A glutamate at the end of a strand, followed directly by two aspartates and an arginine, forms a conspicuous charged patch on the target, a profilin from the fungal family Mortierellaceae. The binder was a 120-residue nanobody, numbered sequentially along its chain rather than by an antibody scheme. Every structure and outcome here was computed, and none rests on a binding measurement.

Target sequence: MTWESQIDELTGTGKVLAAAFYGHKGDILATSPGVTVGPTEVEKLVAAFNDDSDAISNGLYLEGTKFQYINNKDGVLQARDKESKSGMVCVLTKQSILVGFCEDDRIDNCLEAVKKTGDSLRALGK

Starting nanobody: DVQLVESGGGLVQAGGSLGLSCAASGTIASHNTMGWYRQAPGKQREMVATSTSGGTTNYADSAKGRFTISRDNAKNTVYLQMNSLKPEDTAVYYCNYSVQLAGFLILEYWGQGTQVTVSS

Predicted structure:
């Protein structure tokens, strides 16, 4: 199992259009082509799993796009941007944060796939 | 995966007209951009016309007034009507399908291309 193979499995579902794994400080573990998220942005995503007050008040920014925070339920963070019609689903694991992207009207399908991968990685201590 | 099937290329005399079509199949995002690019021998590939699924179109200066892009979202098909063709329009025409999310170009697929030859 590699971070790259997990990206391929996620995007192969058709439920996740692009995905990335980062370490908690923003170091790149694996990415789909075209995805660029900066270290500061990754750290804010990670911080939202501990305290989401900033995400609620100010949203979550990725490469200049402001995502409206939806919730963090059962260890799965959801956010969306109506203007770009983008959805984002994140899962925090011991070694990483998984960030999955989808169309905003398909976020439930994206959540299903991202959560399954996140649960698997958590079970393995990763 | 997205597959693109192009048709409509061929040989036409200068001043004539030709219609291209490109059907996309597979896992099609609701919000996508389809379009036509072309590459003449010894030249870089260039945009000719694009159309978003929301109806926004964009044309290269060389195509404005002569070419019209349209699409049928139900069939995931984009069309390029080319009128008043000139020898310099001779090129391989490629269909393109792309998706951006949050400003990222996350998916891009190309057709195999169809030859358009405009004779004098």
């Amino acid at each position: 199992m590699t971070w790259e193979s997990q990206i391929d499995e996620l995007t192969g579902t058709g439920k996740v259009l692009a995905a990335a794994f980062y370490g908690h400080k923003g170091d790149i573990l694996a990415t789909s082509p075209g995805v660029t998220v900066g270290p500061t942005e990754v750290e804010k995503l990670v911080a939202a799993f501990n305290d989401d007050s900033d995400a609620i008040s100010n949203g979550l920014y990725l490469e200049g796009t402001k995502f409206q925070y939806i919730n963090n339920k059962d260890g799965v963070l959801q956010a969306r941007d109506k203007e770009s019609k983008s959805g984002m689903v994140c899962v925090l694991t011991k070694q990483s944060i998984l960030v999955g992207f989808c169309e905003d009207d398909r976020i439930d399908n994206c959540l299903e796939a991202v959560k399954k991968t996140g649960d698997s990685l958590r079970a393995l201590g990763k | 995966d997205v597959q693109l099937v192009e048709s409509g290329g061929g040989l036409v005399q200068a001043g004539g007209s030709l219609g291209l079509s490109c059907a996309a199949s597979g896992t099609i995002a609701s919000h996508n951009t389809m379009g036509w690019y072309r590459q003449a021998p010894g030249k870089q590939r260039e945009m000719v016309a694009t159309s978003t699924s929301g109806g926004t179109t964009n044309y290269a200066d060389s195509a404005k007034g002569r070419f019209t892009i349209s699409r049928d979202n139900a069939k995931n098909t984009v069309y390029l009507q080319m009128n008043s063709l000139k020898p310099e329009d001779t090129a391989v025409y490629y269909c393109n399908y792309s998706v951006q999310l949050a400003g990222f170009l996350i998916l891009e697929y190309w057709g195999q291309g169809t030859q358009v030859t405009v004779s004098s």

Each design was made by editing the current lead and was compared with it. The first lead was the starting nanobody, which could not be placed reliably on profilin. Edited positions always belong to the binder.

Design 1 combined T27->S + L105->A, shortening side chains in CDR1 and CDR3 that had no established contacts. Predicted affinity was essentially unchanged. The binding mode remained unresolved, so little could be learned about either position, and the edits were not kept.

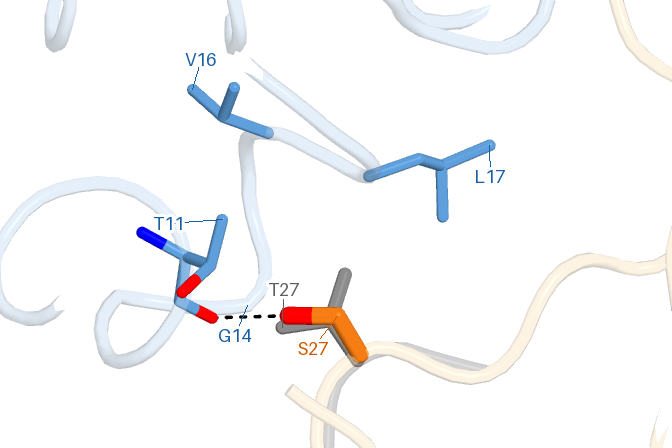
T27->S near target T11, G14, V16 and L17, with the old binder overlaid on the new pose; the old side chain is gray, the new one orange and the target blue. In every panel, a dashed line is a polar contact in that particular model; a bond that most other predictions lack is treated as absent in the text.

Design 2 made CDR3 more polar through L101->K + A102->S, again at residues without known partners. It ranked worse. No dependable pose emerged, leaving no contacts to explain the decline.

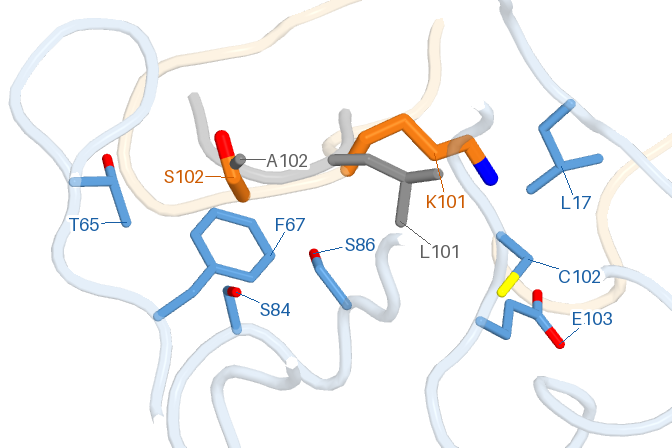
L101->K + A102->S with target L17, T65, F67, S84 and S86.

In design 3, L101->K + I106->E put charges in place of two aliphatic CDR3 residues, neither with defined contacts. Predicted affinity fell, and the placement stayed uncertain. This loop may have needed its nonpolar character, although neither this design nor the previous one tested the lysine alone.

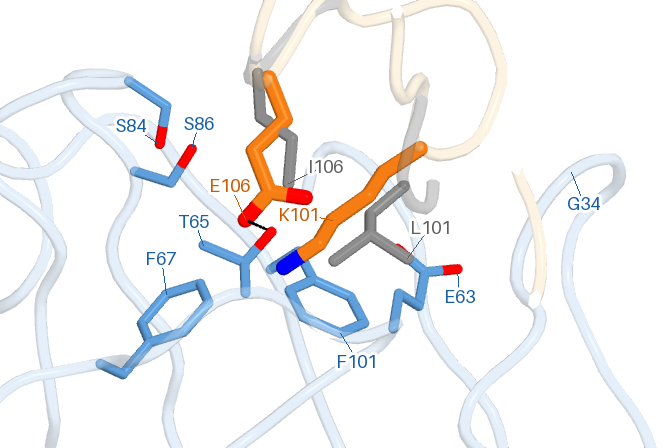
L101->K + I106->E near target E63, T65, F67 and F101, with the old binder overlaid on the new pose.

Design 4 introduced S30->D + V99->L + F104->W, one edit in CDR1 and two in CDR3, where the old residues likewise had no assignable partners. It ranked far better and became the current lead, now with a well-defined pose. Binder W104 packed against target V35, L62, E63 and F101 and hydrogen-bonded to the backbone of L62. Binder D30 formed a salt bridge with target R106 and a hydrogen bond from its backbone to target E103, despite lying near the like charges of E103 and D105. Binder L99 only grazed target L17. The indole, which offers both a broad nonpolar face and a hydrogen-bond donor, was a plausible anchor, but the credit could not be divided among the edits.

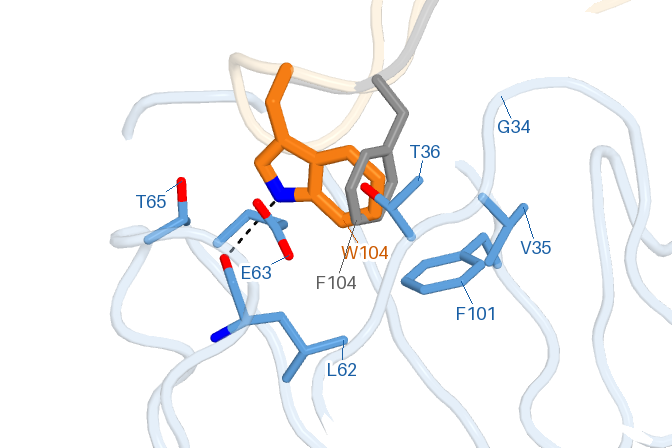
F104->W among target V35, L62, E63 and F101.

Design 5 applied L101->Y to a CDR3 leucine that rested on target L17. Predicted affinity was much lower, and the model no longer settled on a pose. The larger, rigid ring probably could not fit the space that leucine occupied.

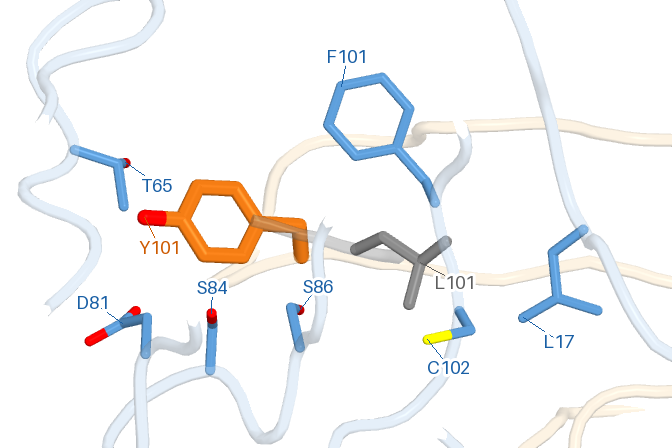
L101->Y overlaid on the earlier pose, near target L17, S84, S86 and F101.

Design 6 used A29->Y to enlarge a CDR1 alanine that lay against target L17 and E103. The edit was computed to be strongly unfavorable. Tyrosine touched the same residues, and binder H31 gained packing on target K85, but binder D1 and T27 lost their hydrogen bonds to target T11. The added bulk may have levered that edge of the nanobody away.

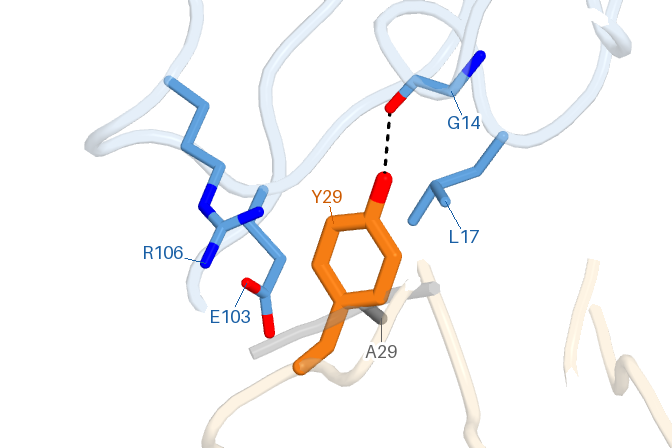
A29->Y beside target G14, L17, E103 and R106.

In design 7, W104->M replaced the tryptophan that contacted target V35, L62, E63 and F101. This was expected to be a weaker binder. Methionine reached target V35, T36, E63 and F101 but lost both the packing and the hydrogen bond with L62. The pose shifted, bringing binder L101 onto target S86 and F101 and breaking the bonds to target T11. A flexible nonpolar chain apparently replaced only part of what the indole supplied.

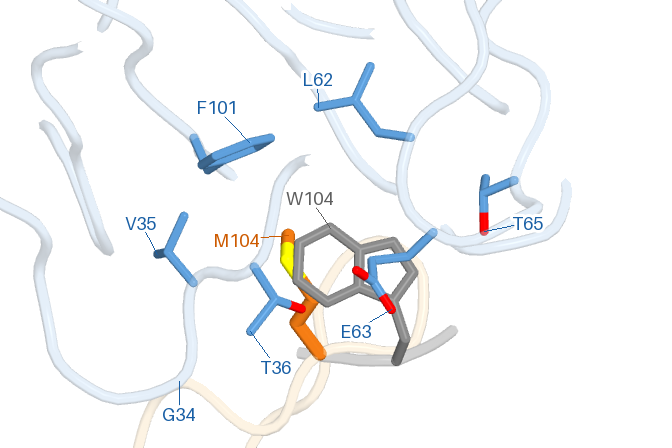
W104->M with target V35, T36, L62, E63 and F101.

Design 8 paired A29->L + D30->P, altering the alanine on target L17 and E103 and the aspartate that engaged target E103 and R106. Predicted affinity fell steeply, and no reliable pose remained. Proline lacks both a charge and a backbone amide hydrogen, while leucine added bulk where tyrosine had fared poorly. Either could have been responsible.

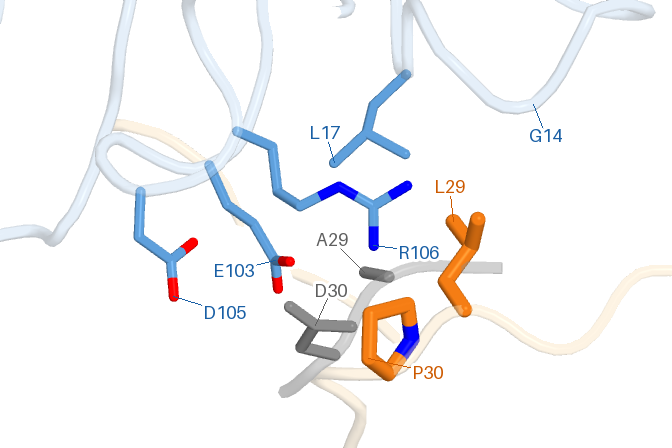
A29->L + D30->P near target L17, E103, D105 and R106.

Design 9 trimmed, by L107->A, a CDR3 leucine that packed on target L17 and A18. It ranked far worse. Alanine made no persistent contact with profilin, and the bonds to target T11 disappeared, although binder H31 and L101 picked up some packing. Leucine's reach was probably needed to cover this nonpolar stretch of strand.

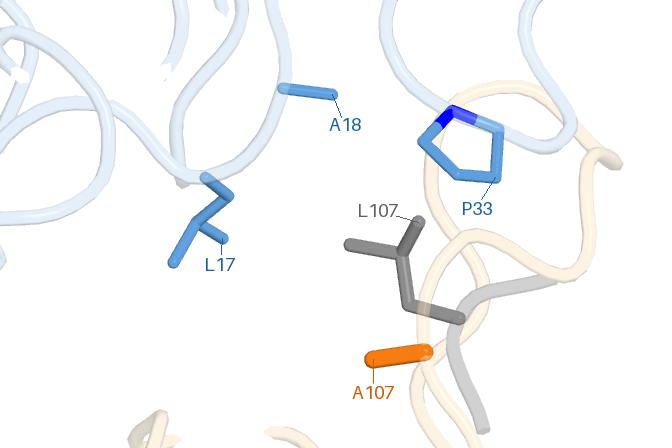
L107->A opposite target L17, A18 and P33.

Design 10, D30->S + W104->F, restored the starting residues in place of the salt bridge to target R106 and the indole bonded to target L62. Predicted affinity dropped sharply, and the pose became indeterminate. Only L99 remained from design 4, so that leucine was evidently insufficient, and one or both of the other edits had mattered.

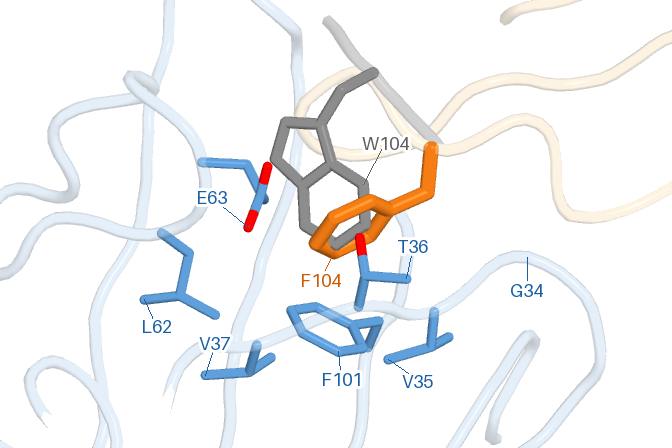
W104->F with target V35, L62, E63 and F101.

Design 11 carried H31->R, at a CDR1 histidine whose contact was a hydrogen bond from its backbone to target E103. Predicted affinity rose, and this became the current lead. Arginine kept that bond, packed along target K85 and formed salt bridges with target E103, D104 and D105. Binder A102 also gained a hydrogen bond through its backbone to target S84. A long cationic side chain suited the acidic patch, though the gain could have come from packing as well as from charge.

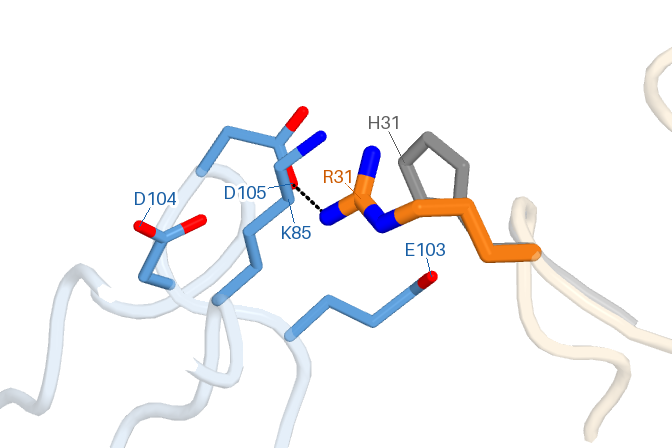
H31->R beside target K85, E103, D104 and D105.

Design 12 joined A29->D + R31->K, changing the alanine on target L17 and E103 and the arginine at the acidic patch. The pair was computed to be highly unfavorable, and the nanobody could no longer be positioned with confidence. An aspartate between a leucine and a glutamate would face both desolvation and repulsion. That might have sufficed, so lysine's own effect remained unknown.

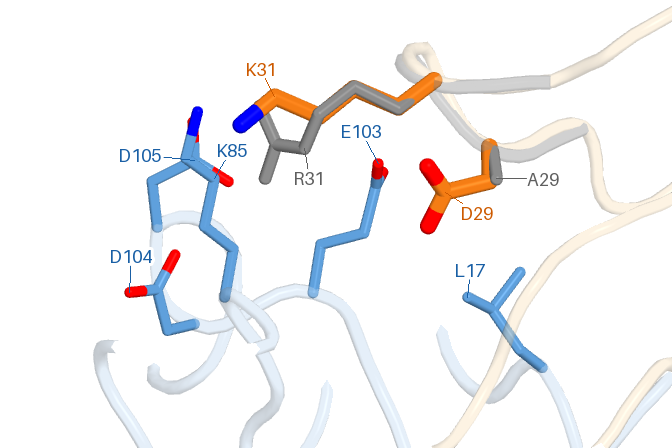
A29->D + R31->K overlaid on the earlier pose, near target L17, K85, E103, D104 and D105.

Design 13 repeated D30->S + W104->F with R31 present. In the current lead, the aspartate still paired with target R106, and the tryptophan spanned target V35, T36, L62, E63 and F101. Predicted affinity was again far lower, but this time a pose survived. Serine hydrogen-bonded to target E103 without the salt bridge to R106, while phenylalanine packed only on target E63. Bonds to target T11 and G14 were also lost. The shrunken footprint pointed toward the tryptophan, in keeping with design 7, but the aspartate's share was not isolated.

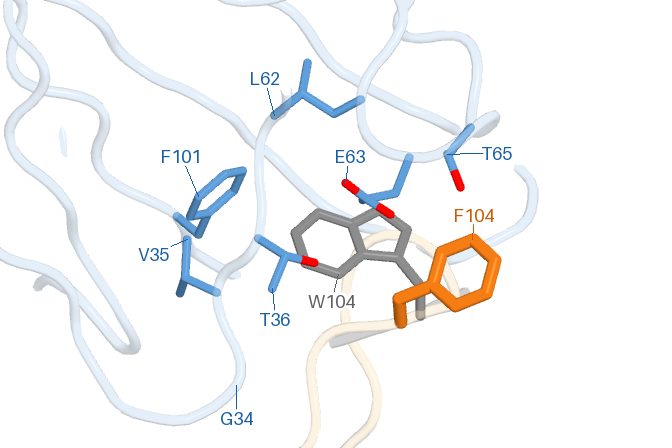
W104->F facing target V35, T36, L62, E63 and F101.

In design 14, A29->R + L107->P changed two residues that both lay on target L17, the alanine also touching target E103 and the leucine target A18. A much weaker binder was predicted. Arginine formed a salt bridge with target E103 and a hydrogen bond to the backbone of G14, but approached the like charge of target R106. Proline scarcely reached target L17, and the pose moved, losing bonds to target T11. The new polar contacts apparently could not offset crowding at position 29, lost packing at 107, or both.

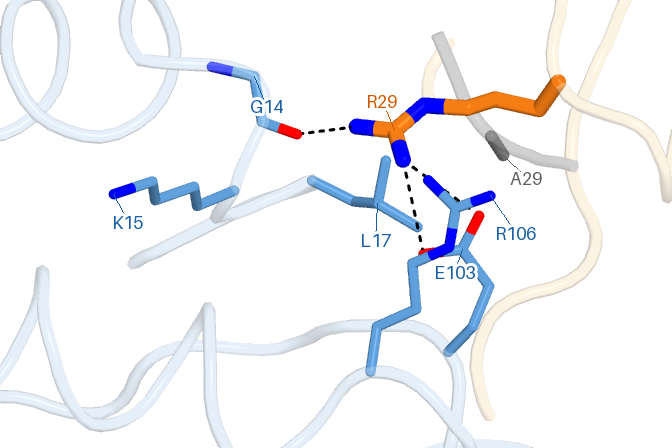
A29->R among target G14, L17, E103 and R106.

Design 15 tested R31->Y on the arginine that lay along target K85 and bridged to target E103, D104 and D105. It ranked about level with the current lead, which was retained. Tyrosine preserved the K85 packing and the backbone bond to E103, while the salt bridges and the bond from binder A102 to target S84 vanished. Positive charge thus appeared dispensable, and a large side chain against target K85 may have been what the two residues had in common.

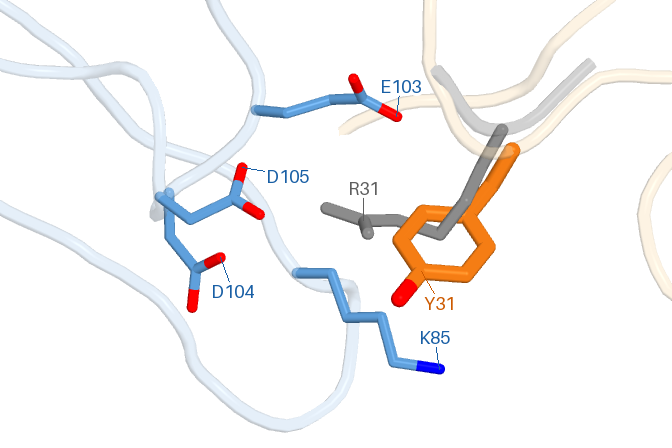
R31->Y with target K85, E103, D104 and D105.

Design 16 added a side chain through G103->N, at a CDR3 glycine in marginal contact with target S84. Predicted affinity fell markedly. Asparagine merely brushed target T65, and neighboring hydrogen bonds rearranged: binder L101 gained bonds to target S84 and S86, while binder A102 lost its bond to target T65. Bonds to target T11 and G14 were lost too. Glycine probably allowed a loop shape that positioned the adjacent A102 and W104.

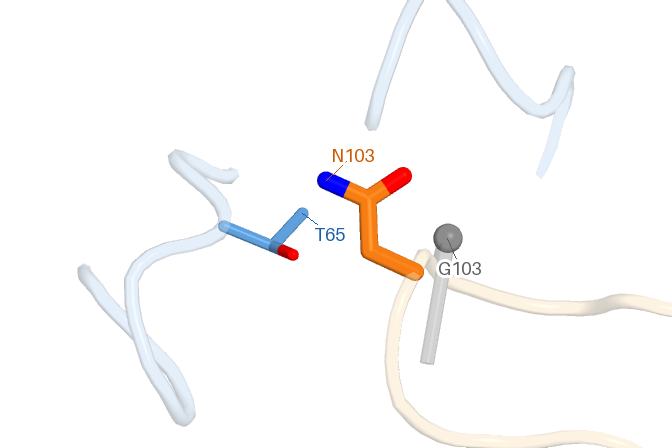
G103->N next to target T65.

Design 17 combined T27->N + L99->V. The CDR1 threonine had hydrogen-bonded to the backbone of target T11 and G14 and packed on G14 and L17, whereas the CDR3 leucine had only skimmed L17. The design ranked better and became the current lead. Asparagine bonded to the backbone of target T11 and V16 and kept the G14 packing, while valine made no lasting target contact. Binder D1 lost its bond to target T11 along with its proximity to the like-charged target D8, and binder A29 no longer packed on target E103. A better fit of the amide to the target backbone was one possible cause, but the edits were not tested separately.

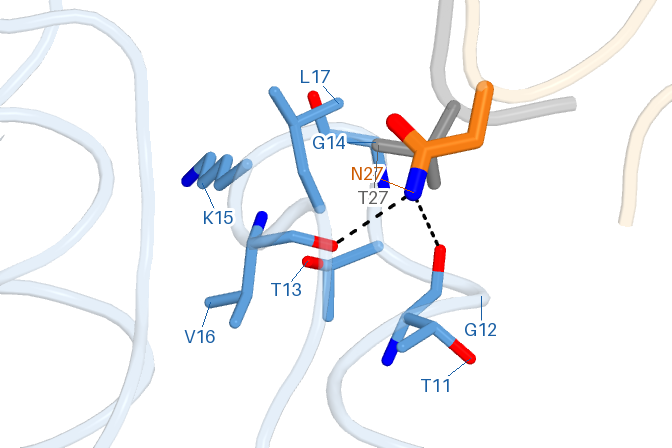
T27->N along target T11, G14, V16 and L17.

Design 17 was the best overall and ranked far above the start, with a confidently predicted interface. It carried T27->N + S30->D + H31->R + F104->W, position 99 having returned to valine.

Final nanobody: DVQLVESGGGLVQAGGSLGLSCAASGNIADRNTMGWYRQAPGKQREMVATSTSGGTTNYADSAKGRFTISRDNAKNTVYLQMNSLKPEDTAVYYCNYSVQLAGWLILEYWGQGTQVTVSS

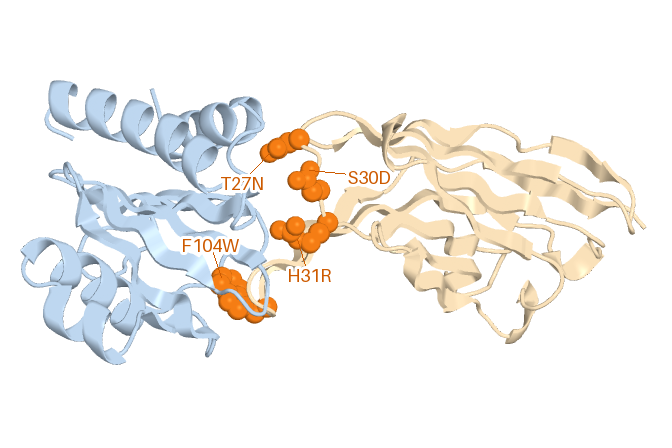
The final complex, with profilin in pale blue, the nanobody in pale orange and side chains that differ from the start as orange spheres.

Overall, the predictions favored a largely nonpolar CDR3 anchored by tryptophan at binder position 104, covering target V35, T36, L62, E63 and F101 and bonding to the L62 backbone. Binder L105 added packing on target G34, V35 and F101, and binder A102 lay on target T65 and F67, its backbone bonded to T65, S84 and S86. Target L17 was best met by leucines at binder positions 101 and 107 and a small alanine at 29, while position 99 needed no steady contact.

In CDR1, the models favored a large residue at 31, arginine or tyrosine, against target K85, with the backbone at 30 and 31 bonded to target E103. Aspartate at 30, paired with target R106, and asparagine at 27, bonded to the backbone of target T11 and V16, belonged to the best design, though neither was assessed alone. The predictions argued against enlarging binder A29, placing tyrosine at 101, replacing G103 with asparagine, shortening L107 or giving up the indole at 104, and they lent no support to adding charges in CDR3.